Sequence edits in an antibody Fv designed against an Imm32 family immunity protein

The target is an Imm32 family immunity protein from Stackebrandtia soli.

Target sequence: MIVLAIRYIDLDGELGLDGTFSSFVALGQLLRRGSGDMDLATADDPYPYVGSLSRIIVRQSNRKIVMRVVDGKDFEACGNMDSLRQLARNVENFAASAYGKDHLHVDYYPDHFYLDEESVSLVVRVDPALE

Starting Fv, numbered sequentially along each chain: VH: QVQLVESGGGVVQPGRSLRLSCAASGFTIRYYEMHWVRQAPGKGLEWVAVMLISGEFTDYVDSVKGRFTISRDNSKNTLYLQMNRLRAEDTAVYYCARLEVELDIRIRPYRPTGLAVWGQGTTVTVSS VL: DIQMTQSPSSLSASVGDRVTITCRASQGINNYLGWYQQKPGKAPKRLIYAASKLQSGVPSRFSGSGSGTEFTLTISSVQPEDFVTYYCLQVYSDAATFGGGTKVEIK

A model of the two together, with the target as the first chain:
Amino acid sequence: MIVLAIRYIDLDGELGLDGTFSSFVALGQLLRRGSGDMDLATADDPYPYVGSLSRIIVRQSNRKIVMRVVDGKDFEACGNMDSLRQLARNVENFAASAYGKDHLHVDYYPDHFYLDEESVSLVVRVDPALE
Amino acid sequence: QVQLVESGGGVVQPGRSLRLSCAASGFTIRYYEMHWVRQAPGKGLEWVAVMLISGEFTDYVDSVKGRFTISRDNSKNTLYLQMNRLRAEDTAVYYCARLEVELDIRIRPYRPTGLAVWGQGTTVTVSS
Amino acid sequence: DIQMTQSPSSLSASVGDRVTITCRASQGINNYLGWYQQKPGKAPKRLIYAASKLQSGVPSRFSGSGSGTEFTLTISSVQPEDFVTYYCLQVYSDAATFGGGTKVEIK
Repeated sequence: MIVLAIRYIDLDGELGLDGTFSSFVALGQLLRRGSGDMDLATADDPYPYVGSLSRIIVRQSNRKIVMRVVDGKDFEACGNMDSLRQLARNVENFAASAYGKDHLHVDYYPDHFYLDEESVSLVVRVDPALE
Repeated sequence: QVQLVESGGGVVQPGRSLRLSCAASGFTIRYYEMHWVRQAPGKGLEWVAVMLISGEFTDYVDSVKGRFTISRDNSKNTLYLQMNRLRAEDTAVYYCARLEVELDIRIRPYRPTGLAVWGQGTTVTVSS
Repeated sequence: DIQMTQSPSSLSASVGDRVTITCRASQGINNYLGWYQQKPGKAPKRLIYAASKLQSGVPSRFSGSGSGTEFTLTISSVQPEDFVTYYCLQVYSDAATFGGGTKVEIK
């Protein structure tokens, strides 16, 4: 069962990415394939956020990853294969290592290993209670 | 206490098969990248194979592609290396090792740092 | 595949000497480089990770430097137990790669 959600207060701001370990493994597989999509869990009550996205899309480019929201509903990660692999490895290891209230920030900064400028920011959390 | 114990080595003839096991204790193998590394007598260390956390993704050194298969059984907390069509040059001590990661608090990616947890190795000898 | 060129393949030193070992990567690997010591008949032991961070329990005479493609392990004052073999390892790619090794021998 997919238990992976992206929720927002502001579509141009920081997005919350929450899921189970198994769902982050599935996300890692999608990122490493370099193309495709997966459905996100949506909920009637996105609290503490105001809305949720419907789908993750992964596409290839010749740049480091640009993460953005498309059409107000889809989250897109578009980048070169090496950058997508690095994001996948980071998310997988975080999901495997997370304890308690741990979270991972995926935020652009100059000379970022795998993100390019113009990316939206993510805060990644693992919810072990959903496993 | 974190521990890896390899087994299944032995003396076999060229062209035969052998399966190595790596039993893990003190941690859950599903949550780590796991590697096989070998060392031929009098030679350097050679990376052999990796099982990524996803389990769908594996990779191998070119000399063993198509002959060796890395796998794991999460219910037994054990990593395996199936070695088919063995050759004399596969003679080595085989180690399993766990990839370590750390959070770099200043730049915030989880970063692989290397292989800090090793087994003591199991010896495979391929001879006529 | 990322190739790791380690030099020298062997060297001779006296107790107390400063020893320097280098590794060059065929492409940039950031700081995803570790240094390992191996005594005969034993599994390798990690000394340095992230190019320059000292593993807990490793003596301070060991240090690492470098980033990108060029990396150095230094032993500031070689001790009798240090006359063993050293390897670098890149973990930037999923397929990790060792250098060829450096045997440090007593002069």

None of these antibodies has been made or assayed, and all structures and outcomes are computed predictions.

1. The first candidate changes heavy-chain leucine 52 to threonine in CDR-H2, where the leucine rests against target Arg32. It scores below the starting design, which remains the parent sequence. The threonine cannot be placed reliably in the model, so lost nonpolar contact with the arginine is only a possible explanation.

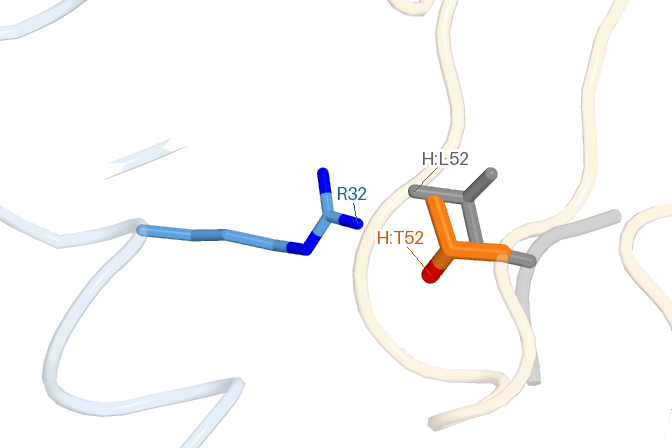
Heavy-chain leucine 52 to threonine beside target Arg32, with the old side chain in gray, the new one in orange and the target in blue. Each close-up shows one of several predicted models, with close polar atoms joined by dashes; the text counts only contacts that most of the models share.

2. Two CDR-L3 edits come together: light-chain tyrosine 92 to isoleucine and aspartate 94 to glutamate. The tyrosine hydrogen-bonds to target Asp82, touches Gln86 and bonds through its backbone to Arg85 and Arg89, while the aspartate forms salt bridges with Arg32, Arg85 and Arg89. Predicted affinity rises, and both edits are kept. The isoleucine backbone bonds to target Gln86 and Arg89, and the glutamate pairs with Arg32 and lies against Arg89. With several polar interactions gone, the contacts do not explain the gain.

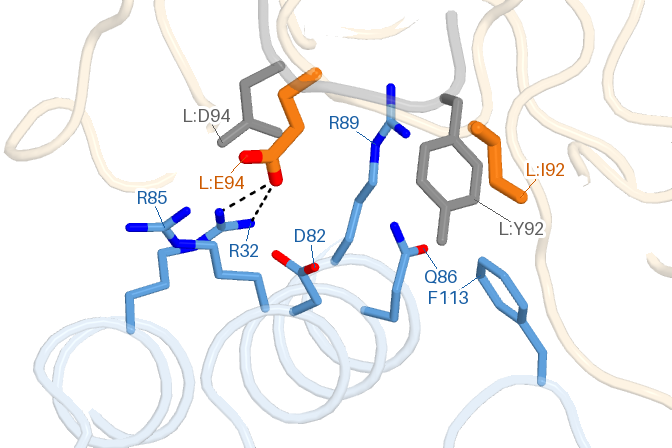
Light-chain tyrosine 92 to isoleucine and aspartate 94 to glutamate, with target Arg32, Asp82, Arg85, Gln86 and Arg89.

3. Heavy-chain phenylalanine 57 to tyrosine adds a hydroxyl to a CDR-H2 ring lying against target Gln29 and Arg32. The edit is computed to be unfavorable and is dropped. The tyrosine keeps both contacts and hydrogen-bonds to the Gln29 backbone, but heavy-chain Glu56 loses its packing against that residue. The new bond may not repay this disturbance.

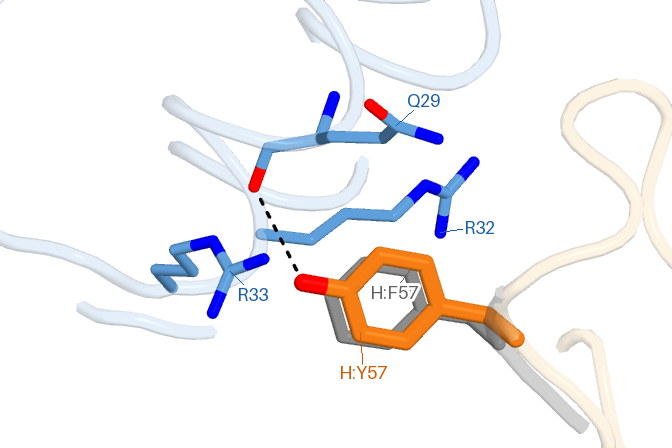
Heavy-chain phenylalanine 57 to tyrosine, with target Gln29, Arg32 and Arg33.

4. This candidate combines heavy-chain leucine 52 to glutamate with isoleucine 53 to arginine. The leucine contacts target Arg32, and the isoleucine contacts Phe21, Glu92 and Asn93. The pair scores far below the parent sequence and is discarded. Neither new residue has a dependable modelled position. Partly burying charges in place of nonpolar groups is plausibly costly, though the two effects cannot be separated.

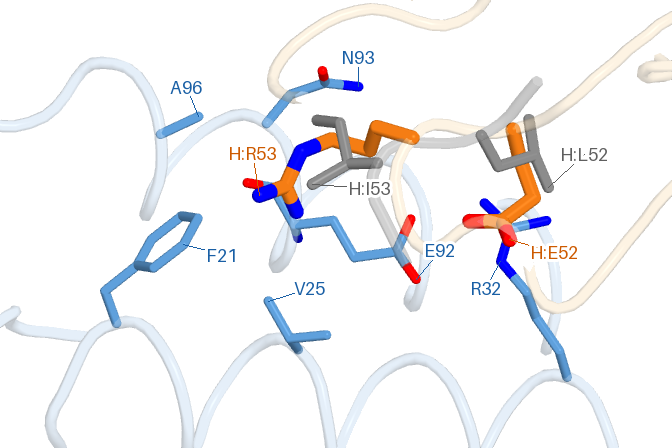
Heavy-chain leucine 52 to glutamate and isoleucine 53 to arginine, with target Phe21, Arg32, Glu92 and Asn93.

5. In CDR-H3, heavy-chain proline 109 to aspartate replaces a residue that only grazes target Asn90 and Leu104. The candidate is predicted to bind more tightly and becomes the parent sequence. The aspartate sits against target Asn90 and Tyr114 and hydrogen-bonds to both, while heavy-chain Tyr110 gains contact with target Leu104. The benefit probably comes from offering acceptors to polar groups that a proline ring cannot satisfy.

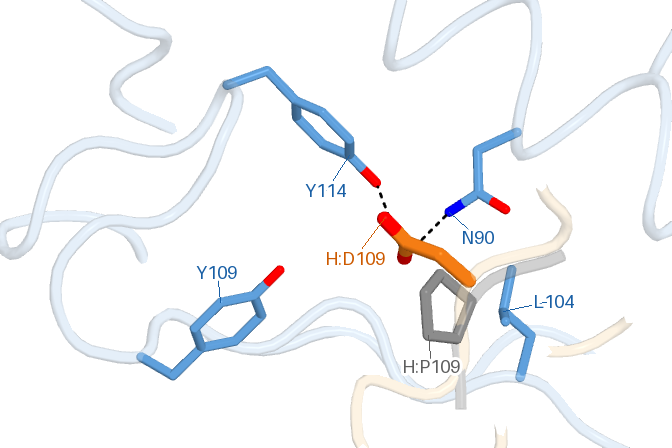
Heavy-chain proline 109 to aspartate, with target Asn90, Leu104 and Tyr114.

6. Heavy-chain isoleucine 53 to methionine is paired with light-chain isoleucine 92 to tyrosine, a reversion. The former isoleucine now touches target Phe21 and Glu92, and the latter bonds through its backbone to Arg89. The combination is computed to be favorable and is carried forward. The methionine covers target Phe21, Glu92, Asn93 and Ala96. The tyrosine hydrogen-bonds to Asp82 and Gln86, with backbone bonds to Arg85 and Arg89, and heavy-chain Arg30 gains a salt bridge to target Glu131. Broader packing, added hydrogen bonds or both could be responsible.

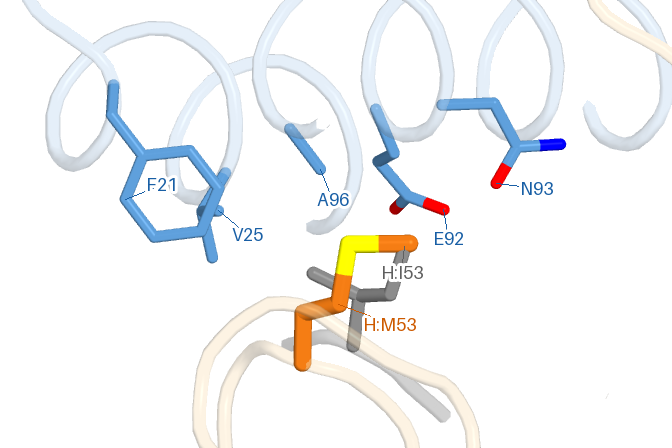
Heavy-chain isoleucine 53 to methionine, with target Phe21, Glu92, Asn93 and Ala96.

7. The edits here are heavy-chain phenylalanine 57 to aspartate, heavy-chain arginine 111 to isoleucine in CDR-H3, and light-chain asparagine 30 to leucine in CDR-L1. In the parent sequence, the phenylalanine only brushes target Arg32, while the arginine and asparagine both meet target Phe113. Predicted affinity rises, and all three are retained. The aspartate lies at the fringe of target Gln29 and Arg32, the isoleucine has no lasting contact, and the leucine rests on Phe113. Leucine may suit that aromatic ring better than an amide does, but no edit is isolated.

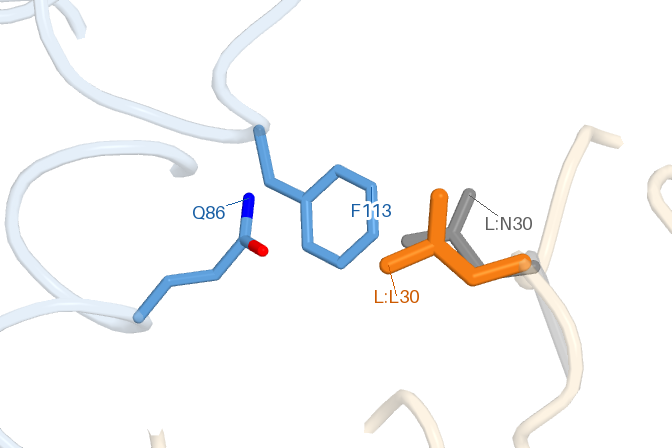
Light-chain asparagine 30 to leucine, with target Gln86 and Phe113.

8. Light-chain tyrosine 32 to proline in CDR-L1 accompanies valine 91 to lysine in CDR-L3. The tyrosine skims target Phe113, and the valine backbone hydrogen-bonds to Arg89. The candidate is predicted to bind more weakly and is set aside. Neither new residue holds a target contact. Heavy-chain Glu33 loses its salt bridge to target Arg89, and heavy-chain Asp109 leaves target Tyr114 and pairs with Arg89. The lysine may upset the charges around this arginine, or the proline may distort its loop.

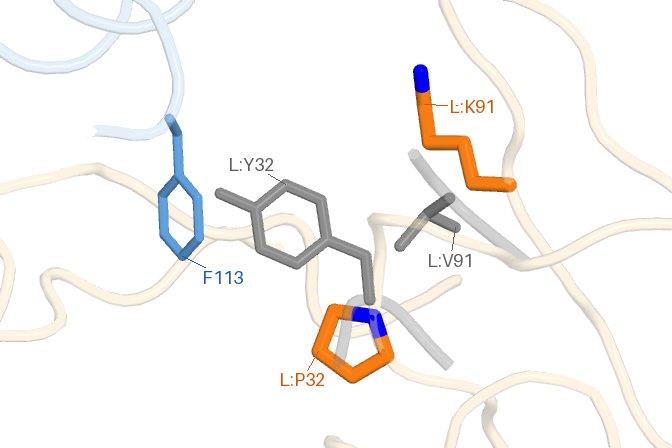
Light-chain tyrosine 32 to proline and valine 91 to lysine, with target Phe113.

9. This candidate changes light-chain tyrosine 92 to threonine and glutamate 94 to tyrosine. The outgoing tyrosine side chain bonds to target Asp82 and Gln86, and the glutamate now bridges Arg32, Arg85 and Arg89. Predicted affinity falls, so neither edit is kept. The threonine retains a backbone bond to target Arg89 and touches Phe113. The incoming tyrosine lies against the arginines, bonding to Arg32 and the Arg85 backbone. These neutral contacts probably cannot replace the lost interactions, even though heavy-chain Asp57 gains a salt bridge to target Arg32.

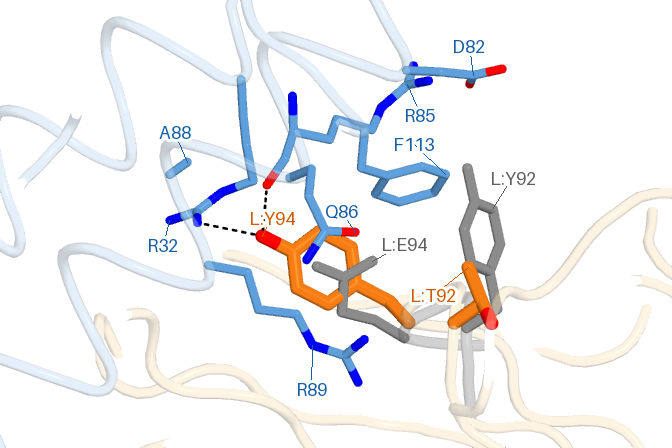
Light-chain tyrosine 92 to threonine and glutamate 94 to tyrosine, with target Arg32, Asp82, Arg85, Gln86 and Arg89.

10. Heavy-chain tyrosine 31 to glutamine in CDR-H1 is combined with leucine 99 to glycine in CDR-H3. The tyrosine lies against target Phe21 and Ala96, and the leucine scarcely reaches Arg89. The candidate scores about level with the parent sequence, which stays in place. The glutamine keeps only the Phe21 contact, and the glycine makes no stable one, suggesting that neither original side chain is essential.

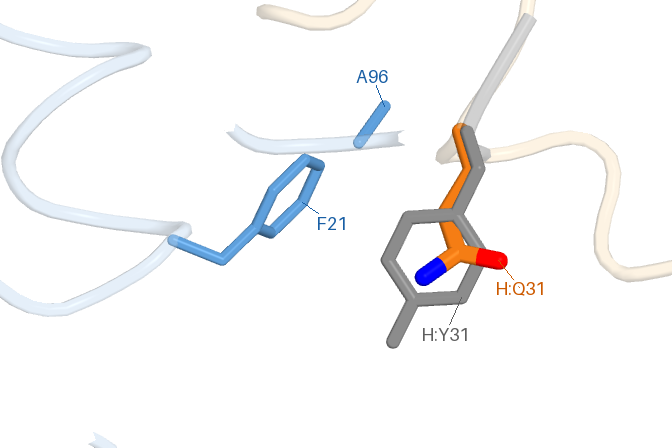
Heavy-chain tyrosine 31 to glutamine, with target Phe21 and Ala96.

11. Heavy-chain leucine 52 to arginine alters the residue resting on target Arg32. Predicted affinity falls, and the leucine stays. The new arginine still touches Arg32 but brings two positive charges together, while heavy-chain Asp57 ends up near the similarly negative target Glu92. Repulsion probably contributes, and the threonine and glutamate candidates are consistent with a broader preference for a nonpolar side chain here.

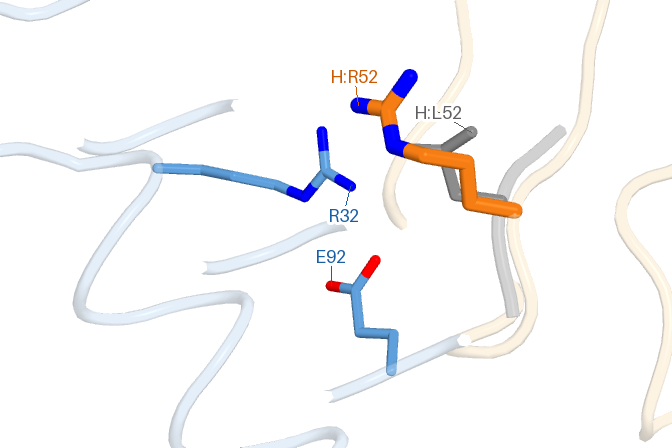
Heavy-chain leucine 52 to arginine, with target Arg32 and Glu92.

12. Heavy-chain methionine 53 to valine comes with light-chain tyrosine 32 to leucine. The methionine spans target Phe21, Glu92, Asn93 and Ala96, whereas the tyrosine only grazes Phe113. The pair is computed to be strongly unfavorable and is rejected. The valine reaches only Phe21, the leucine has no persistent contact, and heavy-chain Ser54, Asp109 and Tyr110 each lose some packing. Valine is plausibly too short, although the light-chain edit may share the cost.

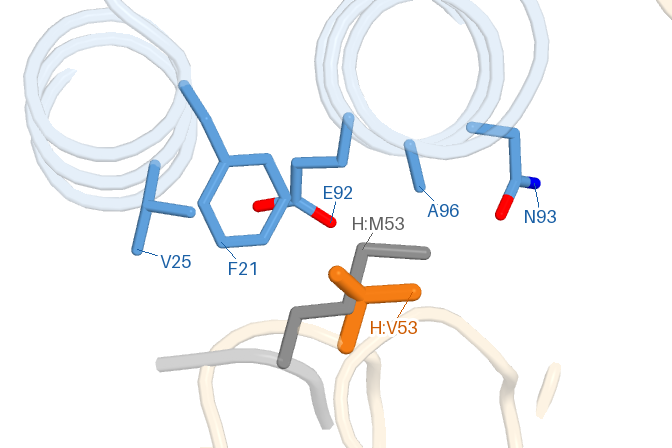
Heavy-chain methionine 53 to valine, with target Phe21, Glu92, Asn93 and Ala96.

13. Heavy-chain tyrosine 110 to aspartate replaces a CDR-H3 residue that lies across target Asn93, Phe94, Ser97 and Leu104 and bonds through its backbone to Asn90. The candidate scores below the parent sequence and is not retained. The aspartate makes only glancing contact with Asn90, Asn93, Phe94 and Ser97. A small charged group seems unable to cover this partly hydrophobic surface as the ring does.

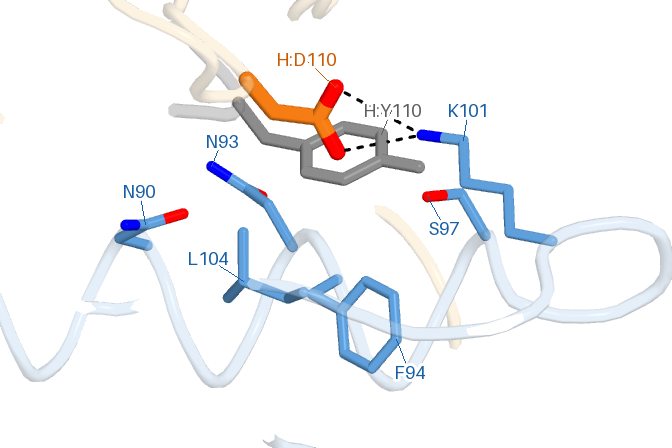
Heavy-chain tyrosine 110 to aspartate, with target Asn90, Asn93, Phe94, Ser97 and Leu104.

14. Heavy-chain aspartate 109 to asparagine is joined by light-chain valine 91 to isoleucine. The aspartate hydrogen-bonds to target Asn90 and Tyr114, and the valine backbone to Arg89. Predicted affinity is essentially unchanged, and the parent sequence stands. The new residues preserve all these bonds, suggesting that hydrogen bonding matters more than charge at heavy-chain position 109.

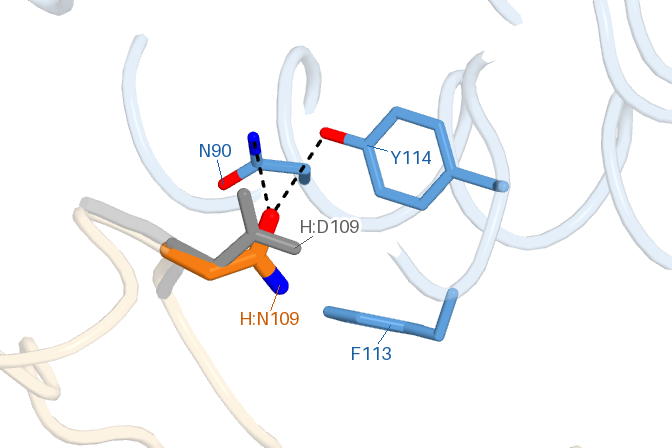
Heavy-chain aspartate 109 to asparagine, with target Asn90, Phe113 and Tyr114.

15. This candidate carries heavy-chain methionine 53 to asparagine, heavy-chain aspartate 57 to serine and light-chain tyrosine 92 to phenylalanine. The methionine covers the patch around target Phe21, the aspartate brushes Gln29 and Arg32, and the tyrosine side chain bonds to Asp82 and Gln86. The candidate is predicted to bind far more weakly and is discarded. The asparagine and serine hardly reach the target, the phenylalanine keeps only a backbone bond to Arg89, and light-chain Glu94 loses its salt bridges to target Arg85 and Arg89. Both the lost packing and the missing hydroxyl may contribute.

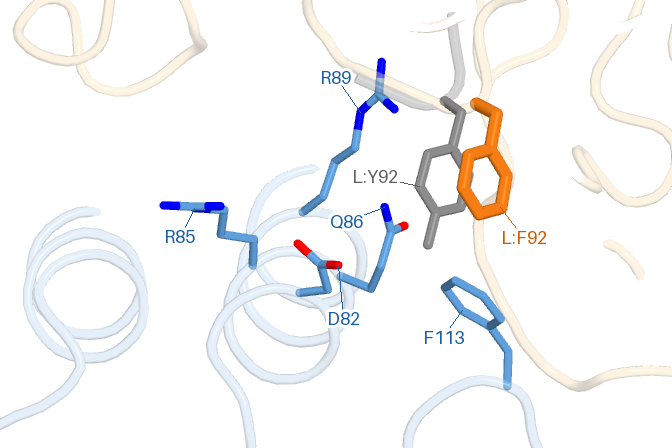
Light-chain tyrosine 92 to phenylalanine, with target Asp82, Arg85, Gln86 and Arg89.

16. Heavy-chain serine 54 to lysine in CDR-H2 is paired with arginine 108 to lysine in CDR-H3. The serine touches target Gln29, while the arginine lies against His105 and forms a salt bridge with Asp107. Predicted affinity falls sharply, and neither edit is adopted. Heavy-chain Lys54 contacts target Val25 and Gln29, but heavy-chain Lys108 only skims the target and lacks the salt bridge. Hydrogen bonds from heavy-chain Glu56 to target Gln29 and from light-chain Tyr92 to target Asp82 also disappear. Crowding at the first site or shorter reach at the second could explain the result.

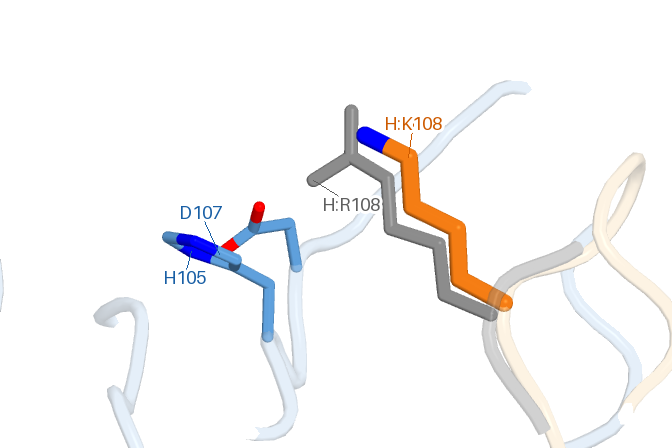
Heavy-chain arginine 108 to lysine, with target His105 and Asp107.

The best design is candidate 7, which scores far above the start and has a confidently predicted interface. It differs from the start by heavy-chain Met53, Asp57, Asp109 and Ile111 and light-chain Leu30 and Glu94.

Final sequence: VH: QVQLVESGGGVVQPGRSLRLSCAASGFTIRYYEMHWVRQAPGKGLEWVAVMLMSGEDTDYVDSVKGRFTISRDNSKNTLYLQMNRLRAEDTAVYYCARLEVELDIRIRDYIPTGLAVWGQGTTVTVSS VL: DIQMTQSPSSLSASVGDRVTITCRASQGILNYLGWYQQKPGKAPKRLIYAASKLQSGVPSRFSGSGSGTEFTLTISSVQPEDFVTYYCLQVYSEAATFGGGTKVEIK

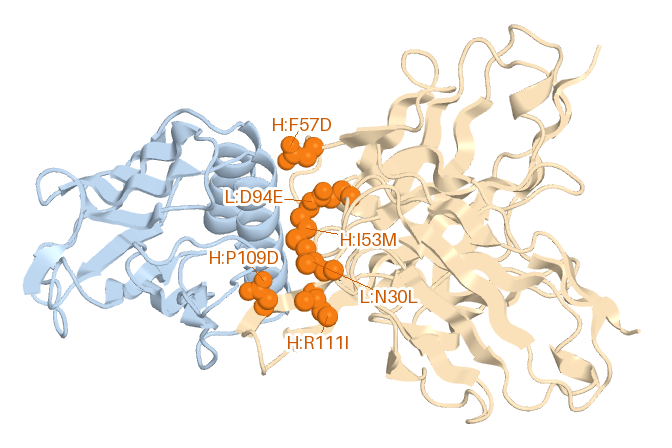
The final complex, with the target in pale blue, the binder in pale orange and side chains that differ from the start as orange spheres.

On the heavy chain, the predictions favor nonpolar Leu52 against target Arg32, a long nonpolar residue such as Met53 over target Phe21 and Ala96, and aromatic Tyr110 across target Phe94 and Leu104. They also favor a hydrogen-bonding aspartate, or probably asparagine, at heavy-chain position 109, facing target Asn90 and Tyr114. The aspartate is the only gain traced to a single edit.

Evidence from combined edits is less direct, but it favors an acidic light-chain residue 94 among target Arg32, Arg85 and Arg89, with heavy-chain Glu33 also pairing with Arg89. It likewise supports light-chain Tyr92 at target Asp82 and Gln86, and heavy-chain Arg108 at target Asp107. The predictions disfavor polar or charged residues at heavy-chain positions 52 and 53, and short ones at 53 and 110. Lysine at heavy-chain position 54 or light-chain position 91, and replacement of light-chain Tyr32, also warrant caution, although each appears only alongside other edits.